Interviewer: The target is human vacuolar protein sorting-associated protein 28 homolog.

Target sequence: MFHGIPATPGIGAPGNKPELYEEVKLYKNAREREKYDNMAELFAVVKTMQALEKAYIKDCVSPSEYTAACSRLLVQYKAAFRQVQGSEISSIDEFCRKFRLDCPLAMERIKEDRPITIKDDKGNLNRCIADVVSLFITVMDKLRLEIRAMDEIQPDLRELMETMHRMSHLPPDFEGRQTVSQWLQTLSGMSASDELDDSQVRQMLFDLESAYNAFNRFLHA

Starting minibinder: SDPYLEEERRVLAPTVYINGEAEATGVIAPDEDPDYLELHAMGPDEDGEPSVERFRIRRRDFSDSTRVVQATDEDGETVTLTFERPERLR

Designer: All structures and outcomes here are computed predictions, untested by experiment.

Interviewer: True or false: relative to the start, our parent sequence, the binder mutations E8I and R54P together favor binding.

Designer: False; they are predicted to disfavor it, so the parent stays. In helix 1, I8 keeps glutamate's contact with target T48 and adds L52 and A69. On strand 4, however, P54 loses arginine's hydrogen bonds to the target backbone at F99 and R100. Proline also suits strands poorly, making it the likelier culprit.

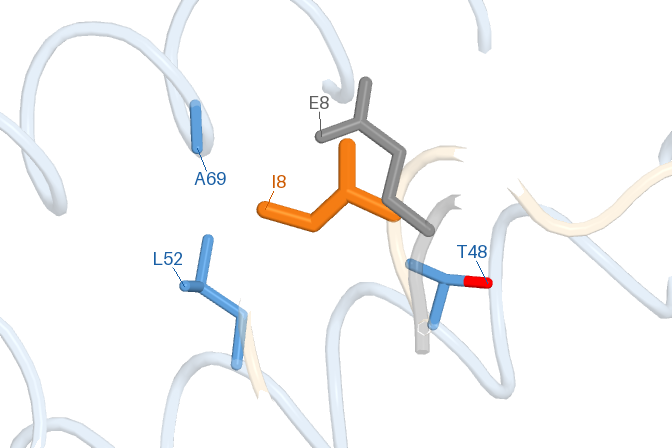
E8I near target T48, L52 and A69, with the old binder overlaid on the new pose (old side chain gray, new orange, target blue). Here and below, any dashes link polar atoms that lie close in one sampled model; the discussion ignores those that don't recur across predictions.

Interviewer: What's the effect of H40F on binding?

Designer: Negative, as modelled. On strand 3, phenylalanine keeps histidine's contact with target F43 and adds K47. But the binder shifts, and its R54 loses a hydrogen bond to target R100. Such losses may outweigh the local gain.

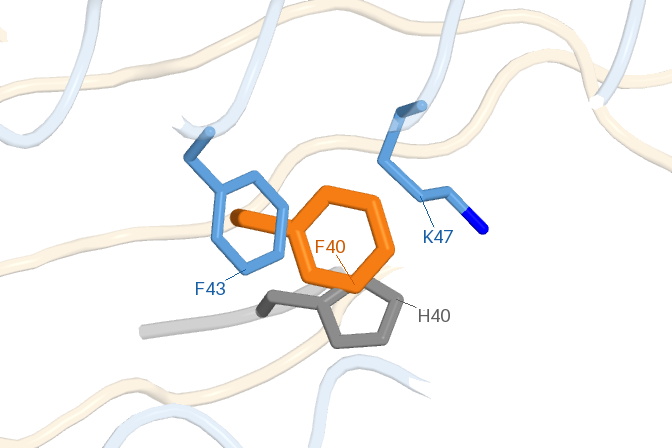
H40F beside target F43 and K47.

Interviewer: Following D2S, how does the mutant compare with the parent sequence?

Designer: It is predicted to bind worse. Binder loop residue D2 rests against target V61, near the negative E65. Serine removes that repulsion, but the binder sits differently, with S2 only grazing target K25.

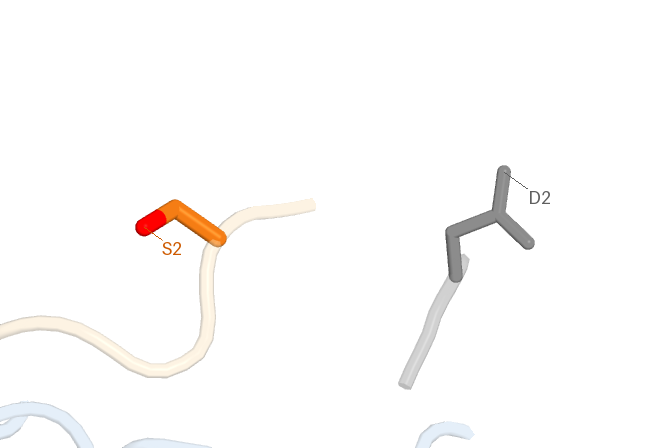
D2S, with the old binder overlaid on the new pose.

Interviewer: Does the E23R mutant bind more tightly than the parent sequence?

Designer: No, predicted binding is essentially unchanged. On strand 2, binder E23 lies against target L26 and Y27 and forms a salt bridge with R33. Arginine merely brushes L26, but a new bridge between binder R9 and target E41 may compensate.

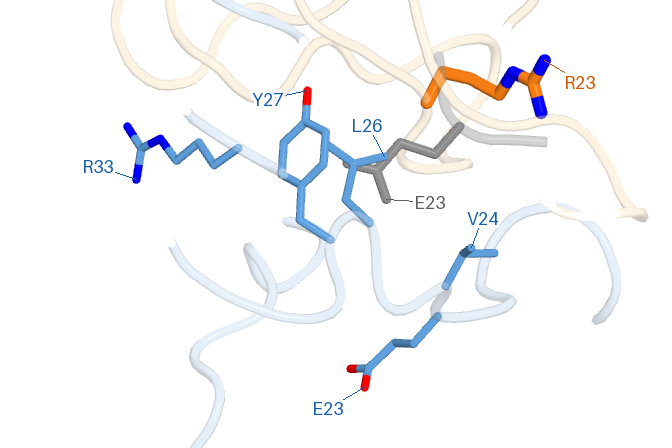
Binder E23R with target E23, V24, L26, Y27 and R33.

Interviewer: True or false: E23H with M42Y favors binding.

Designer: False; predicted binding is far worse. Histidine removes the negative charge facing target R33, while tyrosine replaces a flexible strand 3 methionine nestled against target A40, F43 and F99. Crowding is plausible, but the mutant's placement is too uncertain for contacts to explain the result.

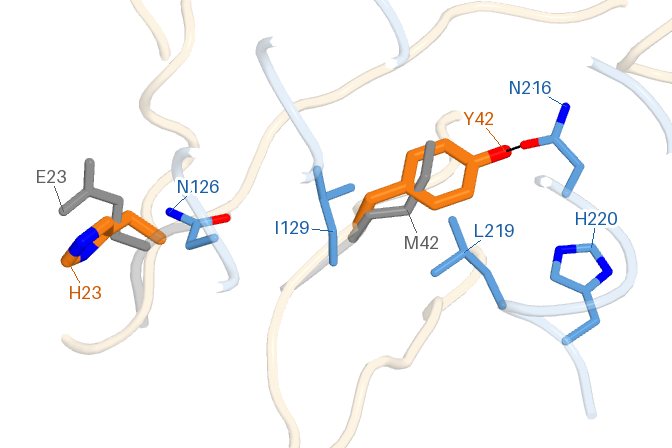
E23H and M42Y, with the old binder overlaid on the new pose, and target N126, I129, N216, L219 and H220.

Interviewer: What does P50K do to binding?

Designer: Neutral, by prediction. On strand 4, proline touches target Y36 and F99. Lysine keeps F99, reaches M39, I89 and K98, and forms a salt bridge with E88. Restraining a flexible side chain may offset those gains. The start remains the parent sequence.

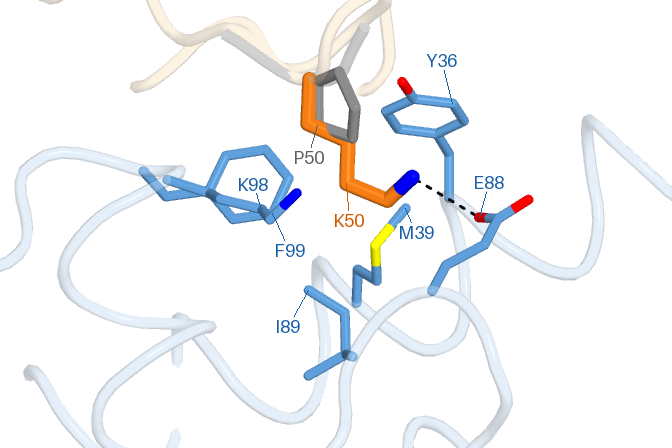
P50K among target Y36, M39, E88, I89, K98 and F99.

Interviewer: After M42L and E87R, how does the binder compare?

Designer: It is predicted to bind better and becomes the parent sequence. L42 retains methionine's contacts with target A40, F43 and F99, adding M39 and a backbone hydrogen bond to Y27. Binder loop position 87 has no steady contact before or after, so leucine's fit in this hydrophobic patch is the likelier cause, though neither mutation is tested alone.

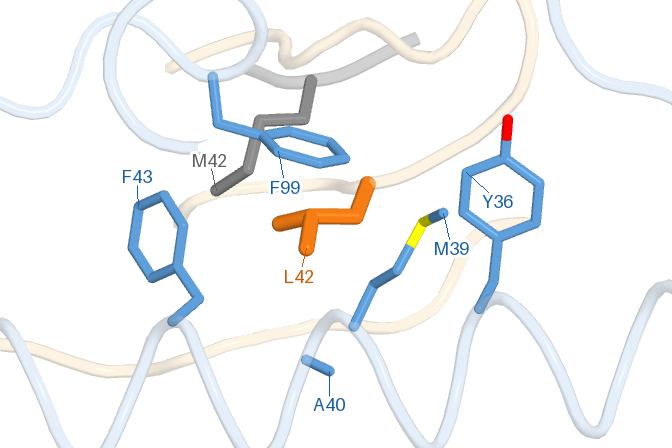
M42L among target Y36, M39, A40, F43 and F99.

Interviewer: Does adding E8I alone make this parent bind more tightly?

Designer: Yes, predicted binding is tighter, and E8I carries forward. Glutamate here only skims target T48, whereas isoleucine settles against A51, suggesting that this spot suits a nonpolar side chain. That fits suspicion of R54P earlier, although the parent differs too.

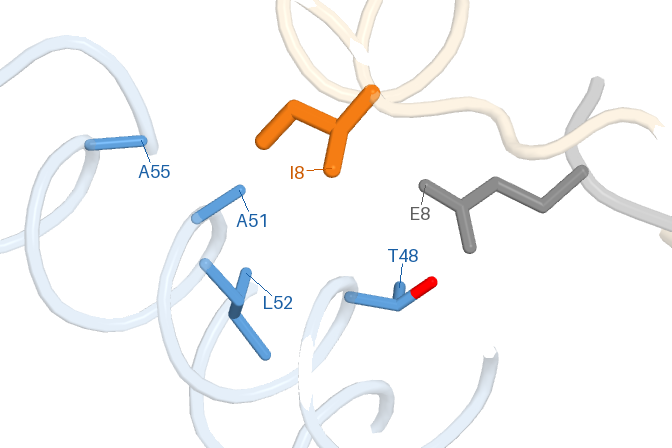
E8I near target T48, A51, L52 and A55, with the old binder overlaid on the new pose.

Interviewer: True or false: combining R9L, V11P and T25S favors binding.

Designer: True, as predicted, and all three are kept. In helix 1, L9 reaches target A69 and L73, where arginine had no lasting contact. Binder loop residue P11 lightly touches target A44 and T48. On strand 2, S25 keeps threonine's contact with target Y36 but hydrogen-bonds to D37 in place of Y27. Both the nonpolar packing and the new bonds could contribute.

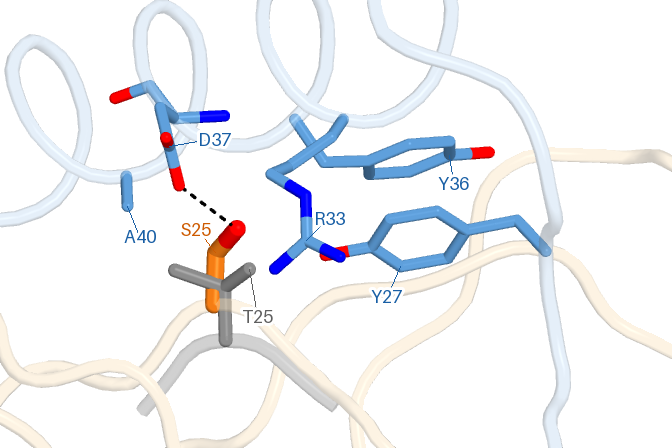
T25S with target Y27, R33, Y36, D37 and A40.

Interviewer: What's the effect of D2S with P86A?

Designer: Neutral, in the predictions, so neither is kept. Serine removes the like charge near target E65, and binder loop position 86 stays off the interface. Salt bridges to target K47 and D37 disappear while binder Y17 gains contacts, perhaps evening things out.

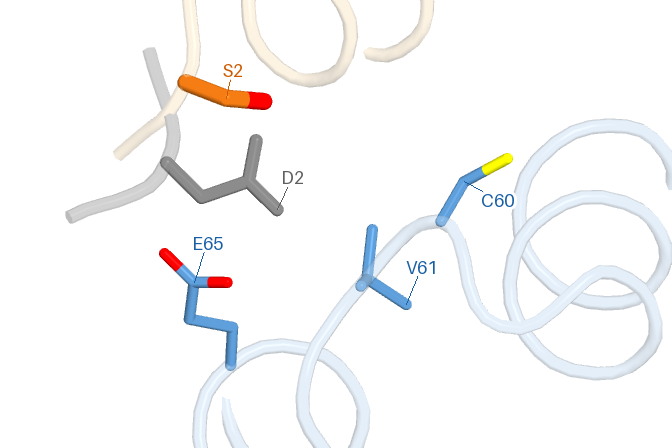
D2S near target C60, V61 and E65.

Interviewer: Following V27Y and G43F, how does the mutant compare with the parent sequence?

Designer: It is expected to bind worse. On strand 2, V27 fits against target A40, F43 and A44. Tyrosine leaves A40 and hydrogen-bonds to T48 and the A44 backbone. Binder position 43, on strand 3, goes from grazing target Y36 to touching F2, G4, L26 and Y27. The added bulk may displace the binder, whose I8, L9 and S25 all lose contacts.

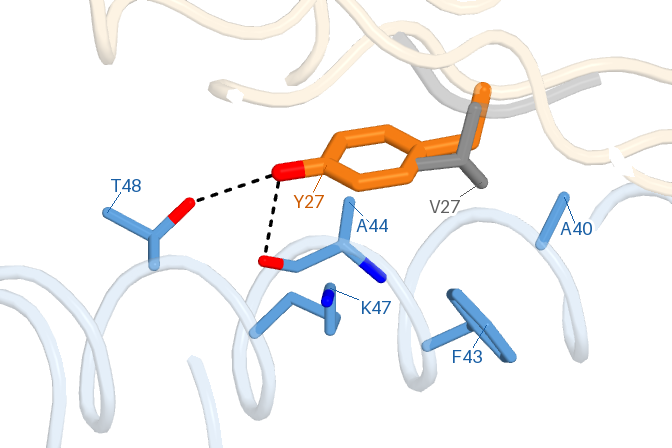
V27Y with target A40, F43, A44, K47 and T48.

Interviewer: Does the mutant with A29M and H40F bind more tightly?

Designer: Yes, it is predicted to, and it becomes the parent sequence. On strand 2, alanine scarcely reaches target K47, while methionine lies along K47 and T48. Binder F40 again touches target F43 and K47. Binder E21 and E23 also gain backbone-to-backbone hydrogen bonds with target K25. Since H40F alone fares worse in the starting design, either M29 supplies the benefit or F40 depends on its surroundings.

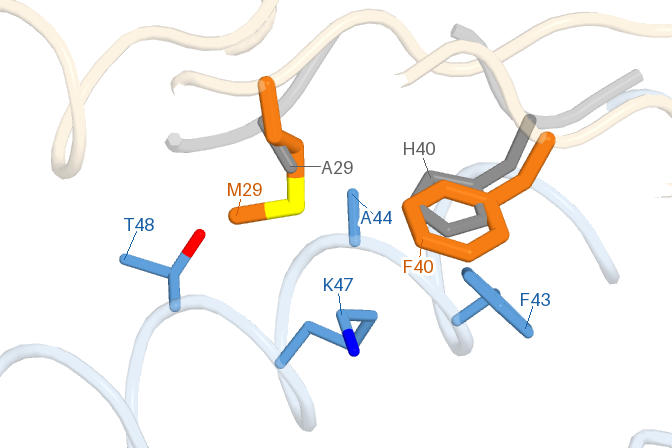
A29M and H40F with target F43, A44, K47 and T48.

Interviewer: True or false: S25Y, F40Y and E84L together favor binding.

Designer: False; they are predicted to disfavor it. In this parent, S25 hydrogen-bonds to both target Y27 and D37. Tyrosine trades those bonds for one to the R33 backbone. Binder Y40 adds a hydrogen bond to target K47, and loop residue L84 just reaches target I11. Backbone pairing with target K25 is lost, possibly because position 25 is crowded.

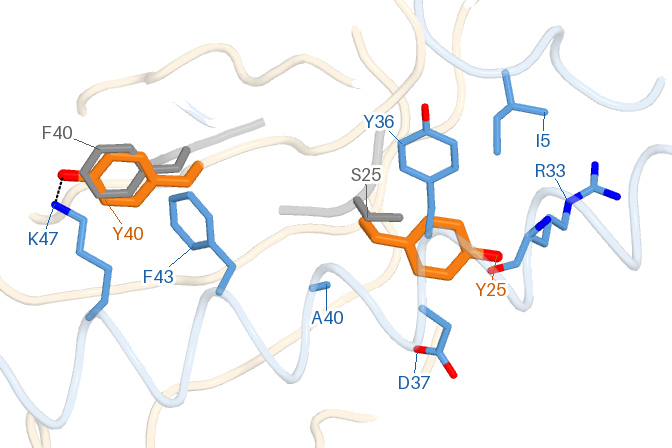
S25Y and F40Y with target R33, Y36, D37, F43 and K47.

Interviewer: What's the effect of S25Q with F40Y?

Designer: Negative, though the predicted drop is slight. Glutamine touches target Y36 and D37 without serine's hydrogen bonds. Binder Y40 again bonds to target K47, and backbone pairing with K25 is again lost. Serine may fit best, but both mutants carry F40Y, so the blame cannot be separated.

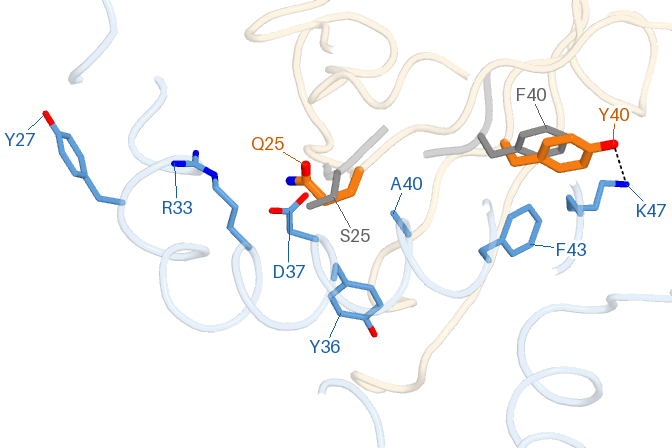
S25Q and F40Y with target Y27, Y36, D37, F43 and K47.

Interviewer: Following F40W, how does the binder compare with the parent sequence?

Designer: It is predicted to bind comparably, so F40 stays. Tryptophan meets the same target residues, F43 and K47, and its larger ring seems to offer no net advantage.

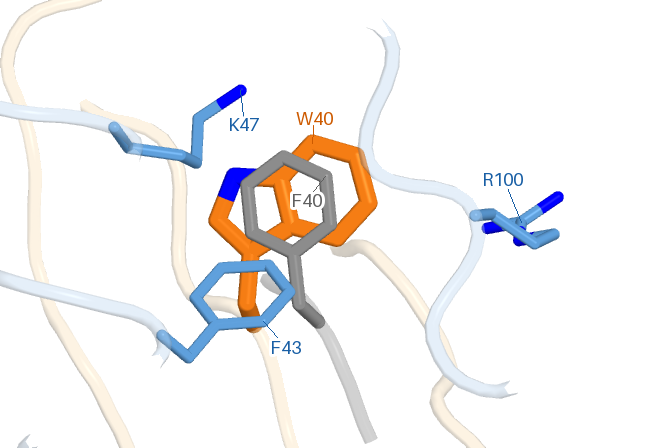
F40W with target F43, K47 and R100.

Interviewer: Which design ranks best overall?

Designer: The one carrying E8I, R9L, V11P, T25S, A29M, H40F, M42L and E87R. Its predicted binding is far better than the start's, with a confidently modelled interface.

Final sequence: SDPYLEEILRPLAPTVYINGEAEASGVIMPDEDPDYLELFALGPDEDGEPSVERFRIRRRDFSDSTRVVQATDEDGETVTLTFERPRRLR

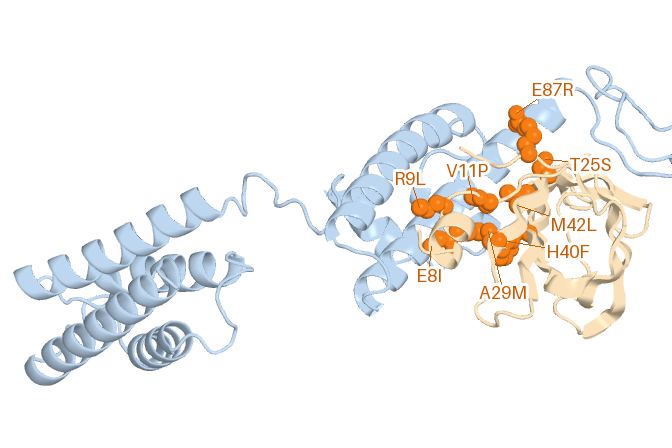
The final complex, with the target pale blue, the binder pale orange and side chains differing from the start as orange spheres.

Interviewer: What does this target want from a binder?

Designer: The predictions favor nonpolar side chains against its helices: binder I8 on target A51, L9 on A69, V27 on A40 and A44, and L42 among M39, A40, F43 and the loop residue F99. Binder M29 and an aromatic at 40 together cover target K47.

They also favor a polar edge, with binder E21 and E23 pairing with the target backbone at K25, and a small S25 bonding to target Y27 and D37. Binder E23, E32 and E74 supply negative partners for target R33, K54 and R100.

They disfavor mutants with proline at binder position 54 or bulkier residues at 25, 27, 42 and 43, though each comes alongside other mutations. Extra local contacts may not pay when they cost contacts elsewhere.